An exposed phenylalanine stands out among the strands and loops of this site on PraB, the protein activator of alkane oxidation from Legionella. The binder is a nanobody, and both chains are numbered sequentially as shown. Every structure and outcome here is computed, with nothing measured in a lab.

Target sequence: MLKKMIMATLCMINLSAYANEDLSCTVEVAVATPPVQFNQNVAFNVTNEFGLSKSLTMFGGKTPQFIDRLPCSPAPLTISATVYSIPTLFQGPAIGQCVLKAGPVILNGSGNSVSVVFPYDFNCPF

Starting nanobody: QVQLVESGGGLVQAGGSLRLSCAASGSISSINTMGWYRQAPGKQRELVAAILTRGSTLYADSVKGRFTISRDNAKNTVYLQMNSLKPGDTAVYYCNLGQLRDGTLDDYWGQGTQVTVSS

In silico complex, binder last:
Amino acid sequence: MLKKMIMATLCMINLSAYANEDLSCTVEVAVATPPVQFNQNVAFNVTNEFGLSKSLTMFGGKTPQFIDRLPCSPAPLTISATVYSIPTLFQGPAIGQCVLKAGPVILNGSGNSVSVVFPYDFNCPF
Amino acid sequence: QVQLVESGGGLVQAGGSLRLSCAASGSISSINTMGWYRQAPGKQRELVAAILTRGSTLYADSVKGRFTISRDNAKNTVYLQMNSLKPGDTAVYYCNLGQLRDGTLDDYWGQGTQVTVSS
Repeated sequence: MLKKMIMATLCMINLSAYANEDLSCTVEVAVATPPVQFNQNVAFNVTNEFGLSKSLTMFGGKTPQFIDRLPCSPAPLTISATVYSIPTLFQGPAIGQCVLKAGPVILNGSGNSVSVVFPYDFNCPF
Repeated sequence: QVQLVESGGGLVQAGGSLRLSCAASGSISSINTMGWYRQAPGKQRELVAAILTRGSTLYADSVKGRFTISRDNAKNTVYLQMNSLKPGDTAVYYCNLGQLRDGTLDDYWGQGTQVTVSS
């Protein structure tokens, strides 16, 4: 009977830890047009070391947008931007990828946010 | 629900100045962006200036150095100071508020205010 008690305890601990994630943090993204052209788009991607990957793609000229429901934690977020040409309605090949000048971002407090503007806040090797 | 009330448009001679105001009221999230857009007849609506949630600004190249966006968060009001106005600035100017509220992106527009710059 000891094995059944241990298994039940582990399940309770795992369920409690799993249920406590705060997902109220946000990255606000904008594209400056110009220099982004109306026939280009920018794919923003937010990642962390634990497998988080959220993205949002914006055409040139779009109003600022939000990547929401991000975990609020001490785990740093890497924010990148990939530029694509769009010859029609389909996304063409990537022109290049840029990374945030400030480096990884920590959104630790509940409801915290950061605002980033492409290209001004990004380093682009191209 | 958010309501946007624009003011400050009008007729001005080239080289003159105007200050646009847009007061937002209603259910406003702390995560919001306000901005000014303009549309001249026969043209697409274009960004003039925006001020993001954390205070970053962006401007159209055609107005940079002449126009300044600012906001008063306590009043939920955005301003556009327009200096050195040119006839090419003639358009209907629209206030925009974009916000994230309860996981939903809400997008609100004012009714527009006419700015006319005479030579």

The baseline is the best design so far. Each substitution is made in the binder, and its partners are target residues.

## Position 99

Q: Is Q99W worth keeping for binding?

A: No, predicted binding declines. Q99, in CDR3, only grazes the target's F66. With tryptophan the complex cannot be modelled reliably. The large ring may be hard to accommodate, though so faint a contact explains little.

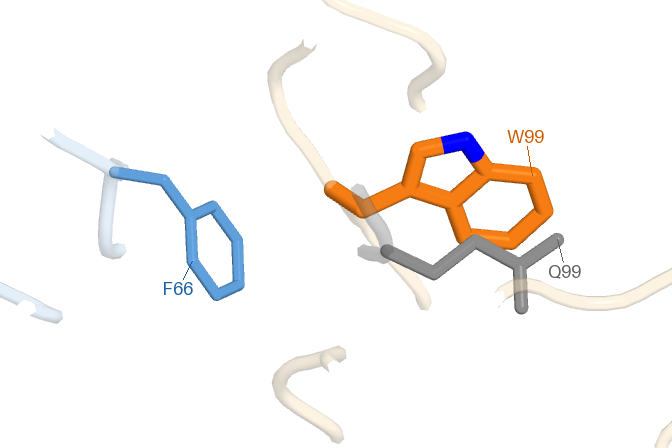
Q99W near target F66, with the old side chain gray, the new one orange and target residues blue. Throughout, dashed lines are the polar contacts of just the one model drawn; some don't hold up in repeat predictions, and the text doesn't count them.

## Histidine at 31

Q: Does the I31H variant bind more tightly or more loosely than the baseline?

A: More loosely, by prediction. I31, in CDR1, rests against the target's F66, whereas the histidine variant finds no convincing binding mode. A more polar side chain probably suits that nonpolar ring less well.

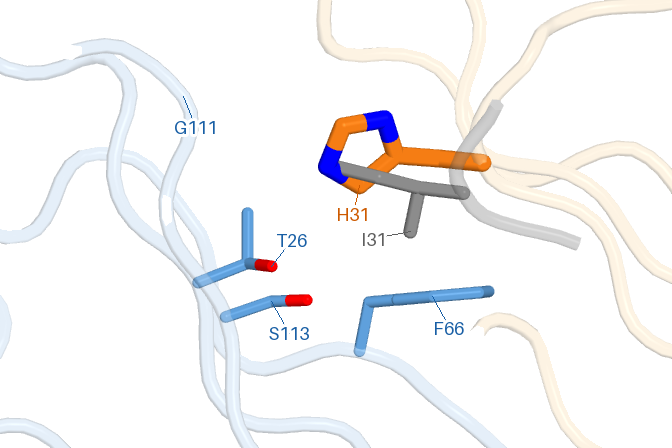
I31H with target T26, F66 and S113.

## Valine at 31

Q: For binding, is I31V an upgrade or a downgrade?

A: A predicted downgrade. Valine keeps isoleucine's hydrophobic character and branching, yet the binder's placement becomes uncertain. One carbon shorter, it may struggle to reach the target's F66.

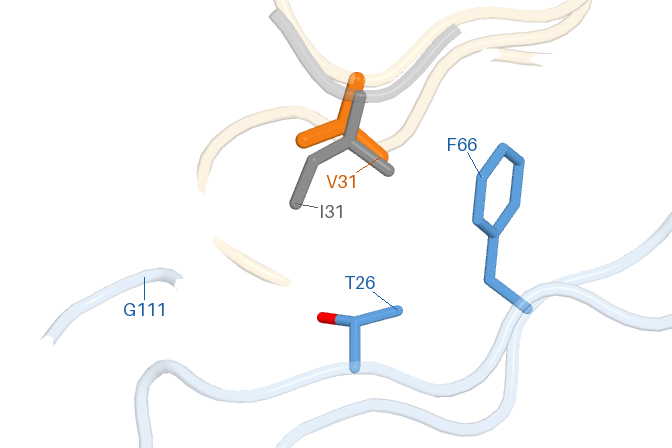
I31V with target T26 and F66.

## Glycine at 52

Q: Does L52G compromise recognition of the target?

A: Yes, modelled recognition suffers badly. L52, in CDR2, lies against E28 and S115 on the target's strands. Glycine removes that side chain, probably leaving a gap and a floppier backbone, and no dependable complex emerges.

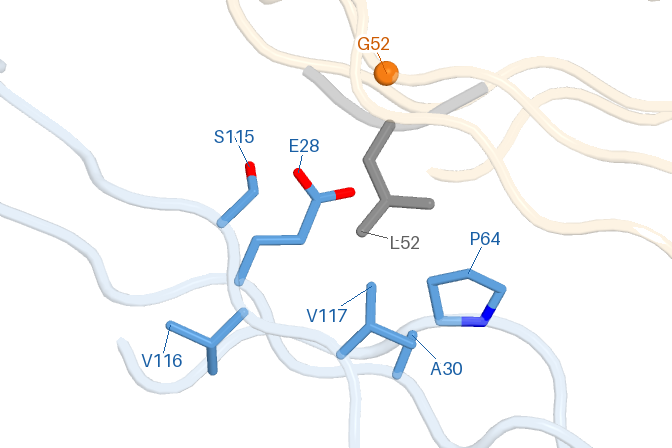
L52G overlaid on the baseline pose, with target E28, A30, P64 and S115.

## Positions 58, 96, 98 and 103

Q: How does L58D/N96S/G98A/G103T compare with the baseline in affinity?

A: Its predicted affinity falls far short. The original contacts are all faint: L58 in CDR2 with the target's A30 and A32, and N96, G98 and G103 in CDR3 with T63, F66 and D68, respectively. The variant has no trustworthy pose. A charge beside alanines or a stiffer CDR3 could be responsible, but no substitution can be singled out.

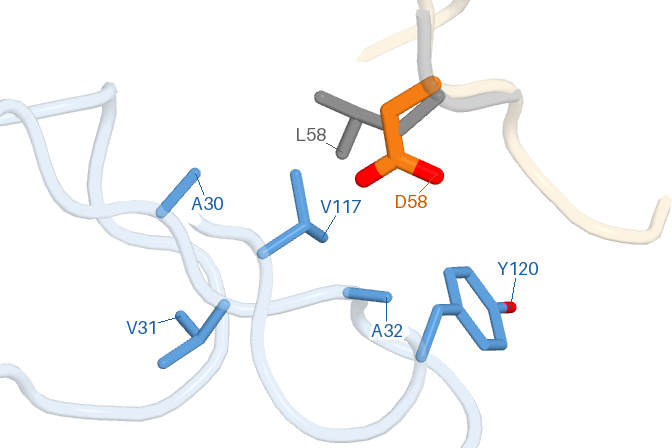
L58D overlaid on the baseline pose, with target A30, A32, V117 and Y120.

## Leucine at 31

Q: Would I31L be worth adopting?

A: Yes, predicted binding improves. Isoleucine touches the target's F66, while leucine touches both F66 and T26. It is equally hydrophobic but branches farther from the backbone, which may help it span the two. I31L joins the baseline.

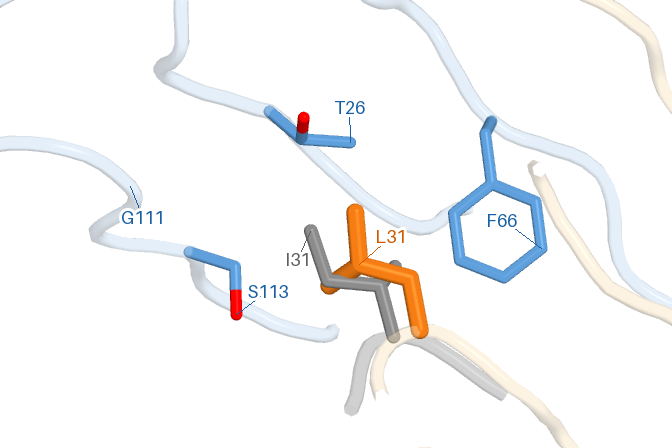
I31L with target T26 and F66.

## Position 33

Q: Does T33R tighten or loosen binding?

A: It loosens it greatly in the prediction. T33, in CDR1, hydrogen bonds to the target's E28 and nestles against P64. Arginine might seem a natural partner for glutamate, but it loses both contacts and meets S115 instead, with the binder docked differently. It is probably too long for the original space.

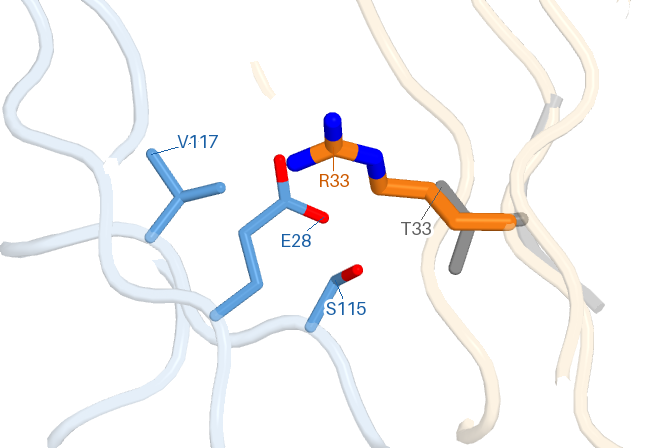
T33R with target E28, S115 and V117, the old binder overlaid on the new pose.

## Position 53

Q: Is T53I an upgrade or a downgrade?

A: Neither, as predicted binding hardly moves. T53, in CDR2, makes both backbone and side-chain hydrogen bonds to the target's E28. Isoleucine keeps the backbone bond and trades the other for packing against E28 and F66. Elsewhere, the binder's R54 gains a hydrogen bond to the backbone of target S113, while its L31 leaves F66. Gains and losses seem to cancel, and the baseline keeps threonine.

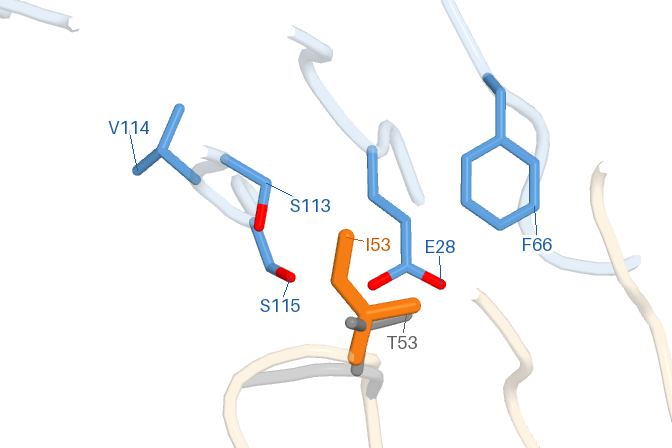
T53I with target E28, F66 and S113.

## Positions 52, 54, 58 and 103

Q: Does L52Q/R54S/L58P/G103I compromise recognition?

A: Yes, severely, according to the prediction. In the current baseline, L52 touches the target's E28, A30, P64 and S115, R54 lies along S113 to S115, and L58 covers A32, V117 and Y120. G103 just brushes D68. The variant cannot be placed with confidence. Disturbing so much CDR2 packing is a plausible cause, but the individual effects are unknown.

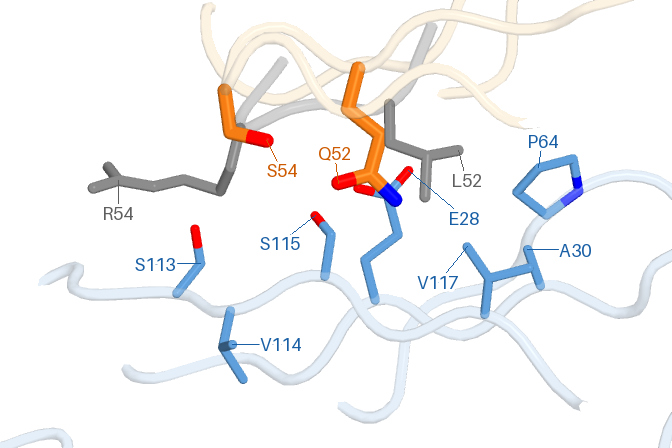
L52Q/R54S overlaid on the baseline pose, with target E28, A30, P64 and S113 to S115.

## Position 107

Q: How does the affinity of D107H compare with the baseline's?

A: It is predicted to be much lower. D107, in CDR3, makes only glancing contact with the target's T63, yet histidine leaves no reliable pose. That contact does not explain so large a drop, though the lost negative charge may matter near the target's K62.

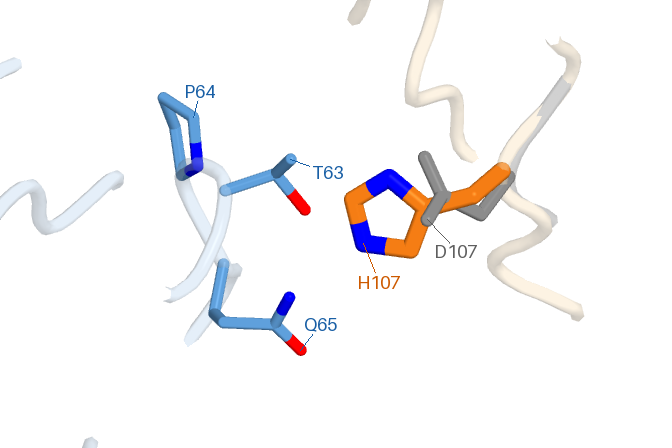
D107H overlaid on the baseline pose, with target T63, P64 and Q65.

## Lysine at 31

Q: Is L31K worth keeping?

A: No, predicted binding declines sharply. L31 sits against the target's T26 and F66, and with lysine no clear binding mode remains. Alongside the histidine and valine results, this suggests the position needs both nonpolar character and enough bulk.

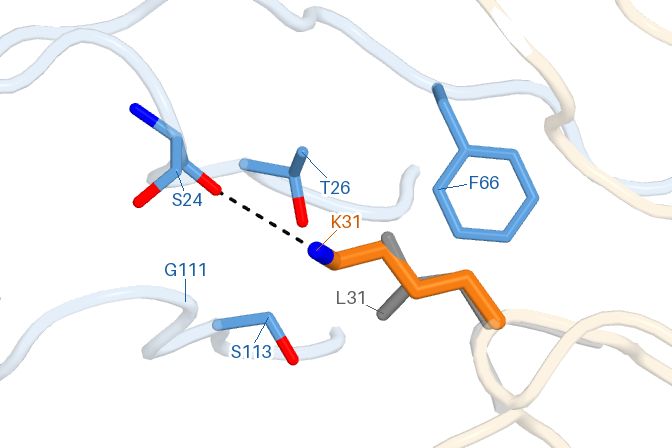
L31K with target T26 and F66.

## Position 105

Q: Does the L105Q variant bind more tightly or more loosely?

A: More tightly, in the model. L105, in CDR3, contacts only the target's F66. Glutamine retains that contact, adds Q65 and hydrogen bonds to the F66 backbone, while the binder's D107 gains a hydrogen bond to target T63. The amide apparently satisfies a strand's backbone group, which leucine's side chain cannot do. L105Q is carried forward.

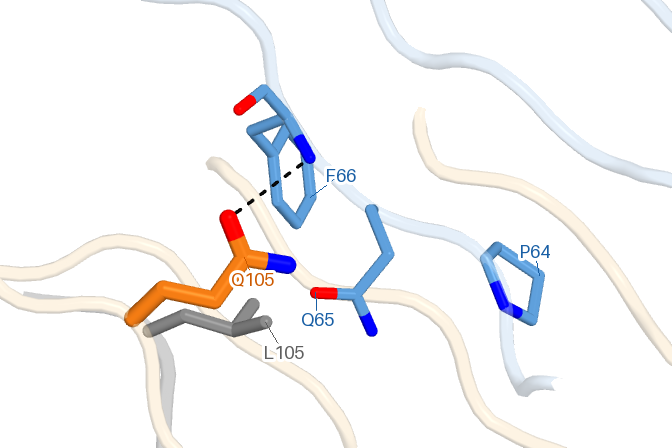
L105Q with target Q65 and F66.

## Position 58

Q: Is L58I a step up or a step down?

A: A sideways move in predicted binding. Leucine covers the target's A32, V117 and Y120, and isoleucine keeps the first two. Either shape seems adequate for this largely nonpolar patch. The baseline retains leucine.

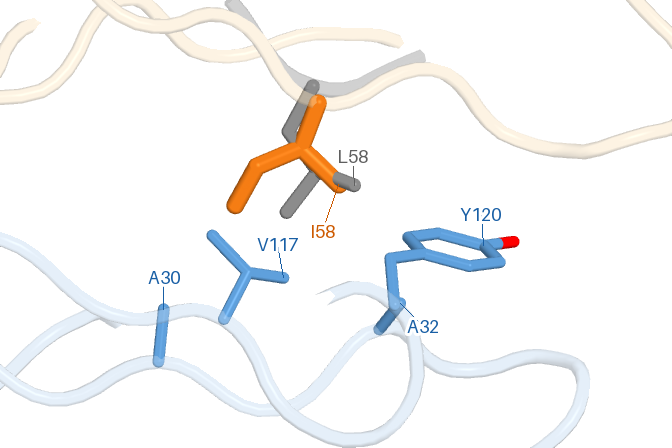
L58I with target A32, V117 and Y120.

## Positions 33, 53, 54 and 98

Q: Does T33S/T53K/R54T/G98N compromise recognition?

A: No, predicted recognition improves. S33 stays against the target's P64 but gives up threonine's hydrogen bond to E28. K53 also drops a side-chain bond to E28, keeping the backbone one and packing against F66 and S113. T54 loses arginine's contact with S113, keeps V114 and S115, and adds a hydrogen bond to S115. N98 skims T63 through F66, where glycine grazed only F66, and the binder's D107 now also packs against T63.

Lysine's long hydrocarbon stem and threonine's hydroxyl plausibly suit these strands, but none of the substitutions is tested alone. All four enter the baseline.

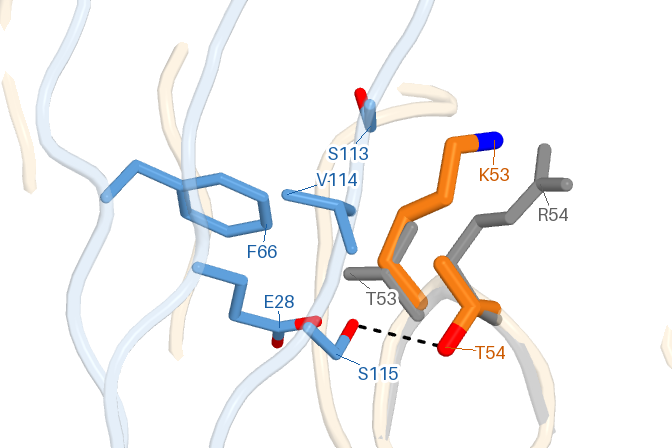
T53K/R54T with target E28, F66 and S113 to S115.

## Tyrosine at 52

Q: How does L52Y compare with the baseline in affinity?

A: It falls far short in the prediction. Tyrosine keeps leucine's contacts with the target's E28, A30, P64 and S115 and adds V117. However, the binder's L58 loses V117, and its S33 leaves P64 while gaining a hydrogen bond to E28. The ring may crowd its neighbours out of place. Since glycine also fares badly, a medium-sized side chain seems to fit best.

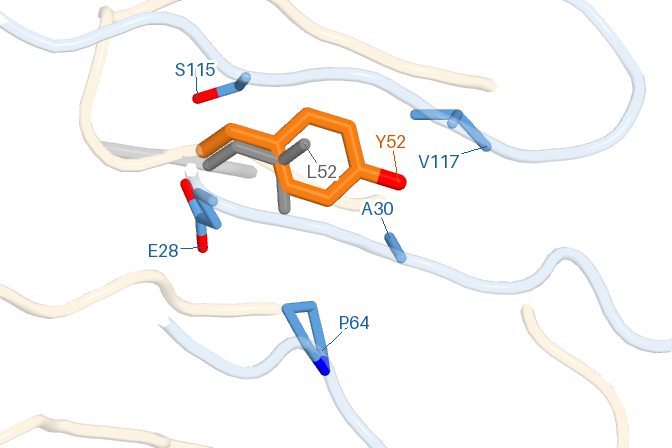
L52Y with target E28, A30, P64, S115 and V117.

## What this target wants

The best design carries I31L/T33S/T53K/R54T/G98N/L105Q. It has a confidently modelled interface and is predicted to bind far better than the start.

Final nanobody: QVQLVESGGGLVQAGGSLRLSCAASGSISSLNSMGWYRQAPGKQRELVAAILKTGSTLYADSVKGRFTISRDNAKNTVYLQMNSLKPGDTAVYYCNLNQLRDGTQDDYWGQGTQVTVSS

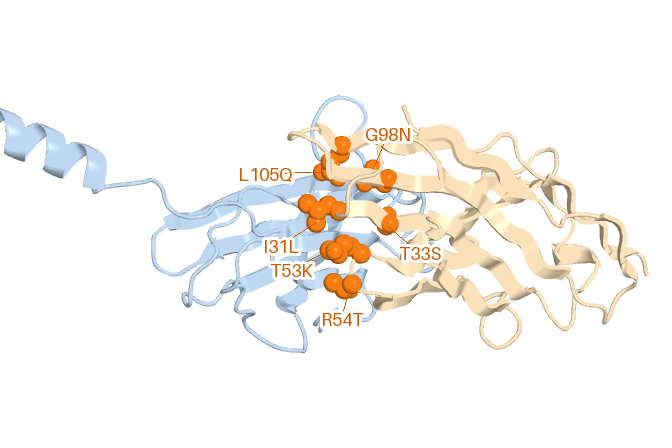
The whole final complex, with the target pale blue, the binder pale orange and side chains that differ from the start as orange spheres.

The predictions favor surrounding the target's F66 with the binder's L31, K53, L100 and Q105. Leucine is the best residue tried at 31, while glutamine at 105 combines packing with a hydrogen bond to the target's backbone.

In CDR2, they favor leucine at 52, over the target's E28, A30, P64 and S115, and leucine or isoleucine at 58, over A32 and V117. The backbone hydrogen bond from 53 to E28 persists across threonine, isoleucine and lysine, whereas side-chain bonds to E28 appear dispensable. Small hydroxyl-bearing residues fit at 33, beside P64, and at 54, beside S115.

Aspartate is favored at 107, where it ends up forming a salt bridge with the target's K62 and a hydrogen bond to T63. The binder's Y37, N96 and W109 also rest against T63, and its framework D61 hydrogen bonds to target Y120.

The predictions argue against histidine, lysine or valine at 31, arginine at 33, glycine or tyrosine at 52, tryptophan at 99 and histidine at 107. Even positions with little visible contact can be costly to change.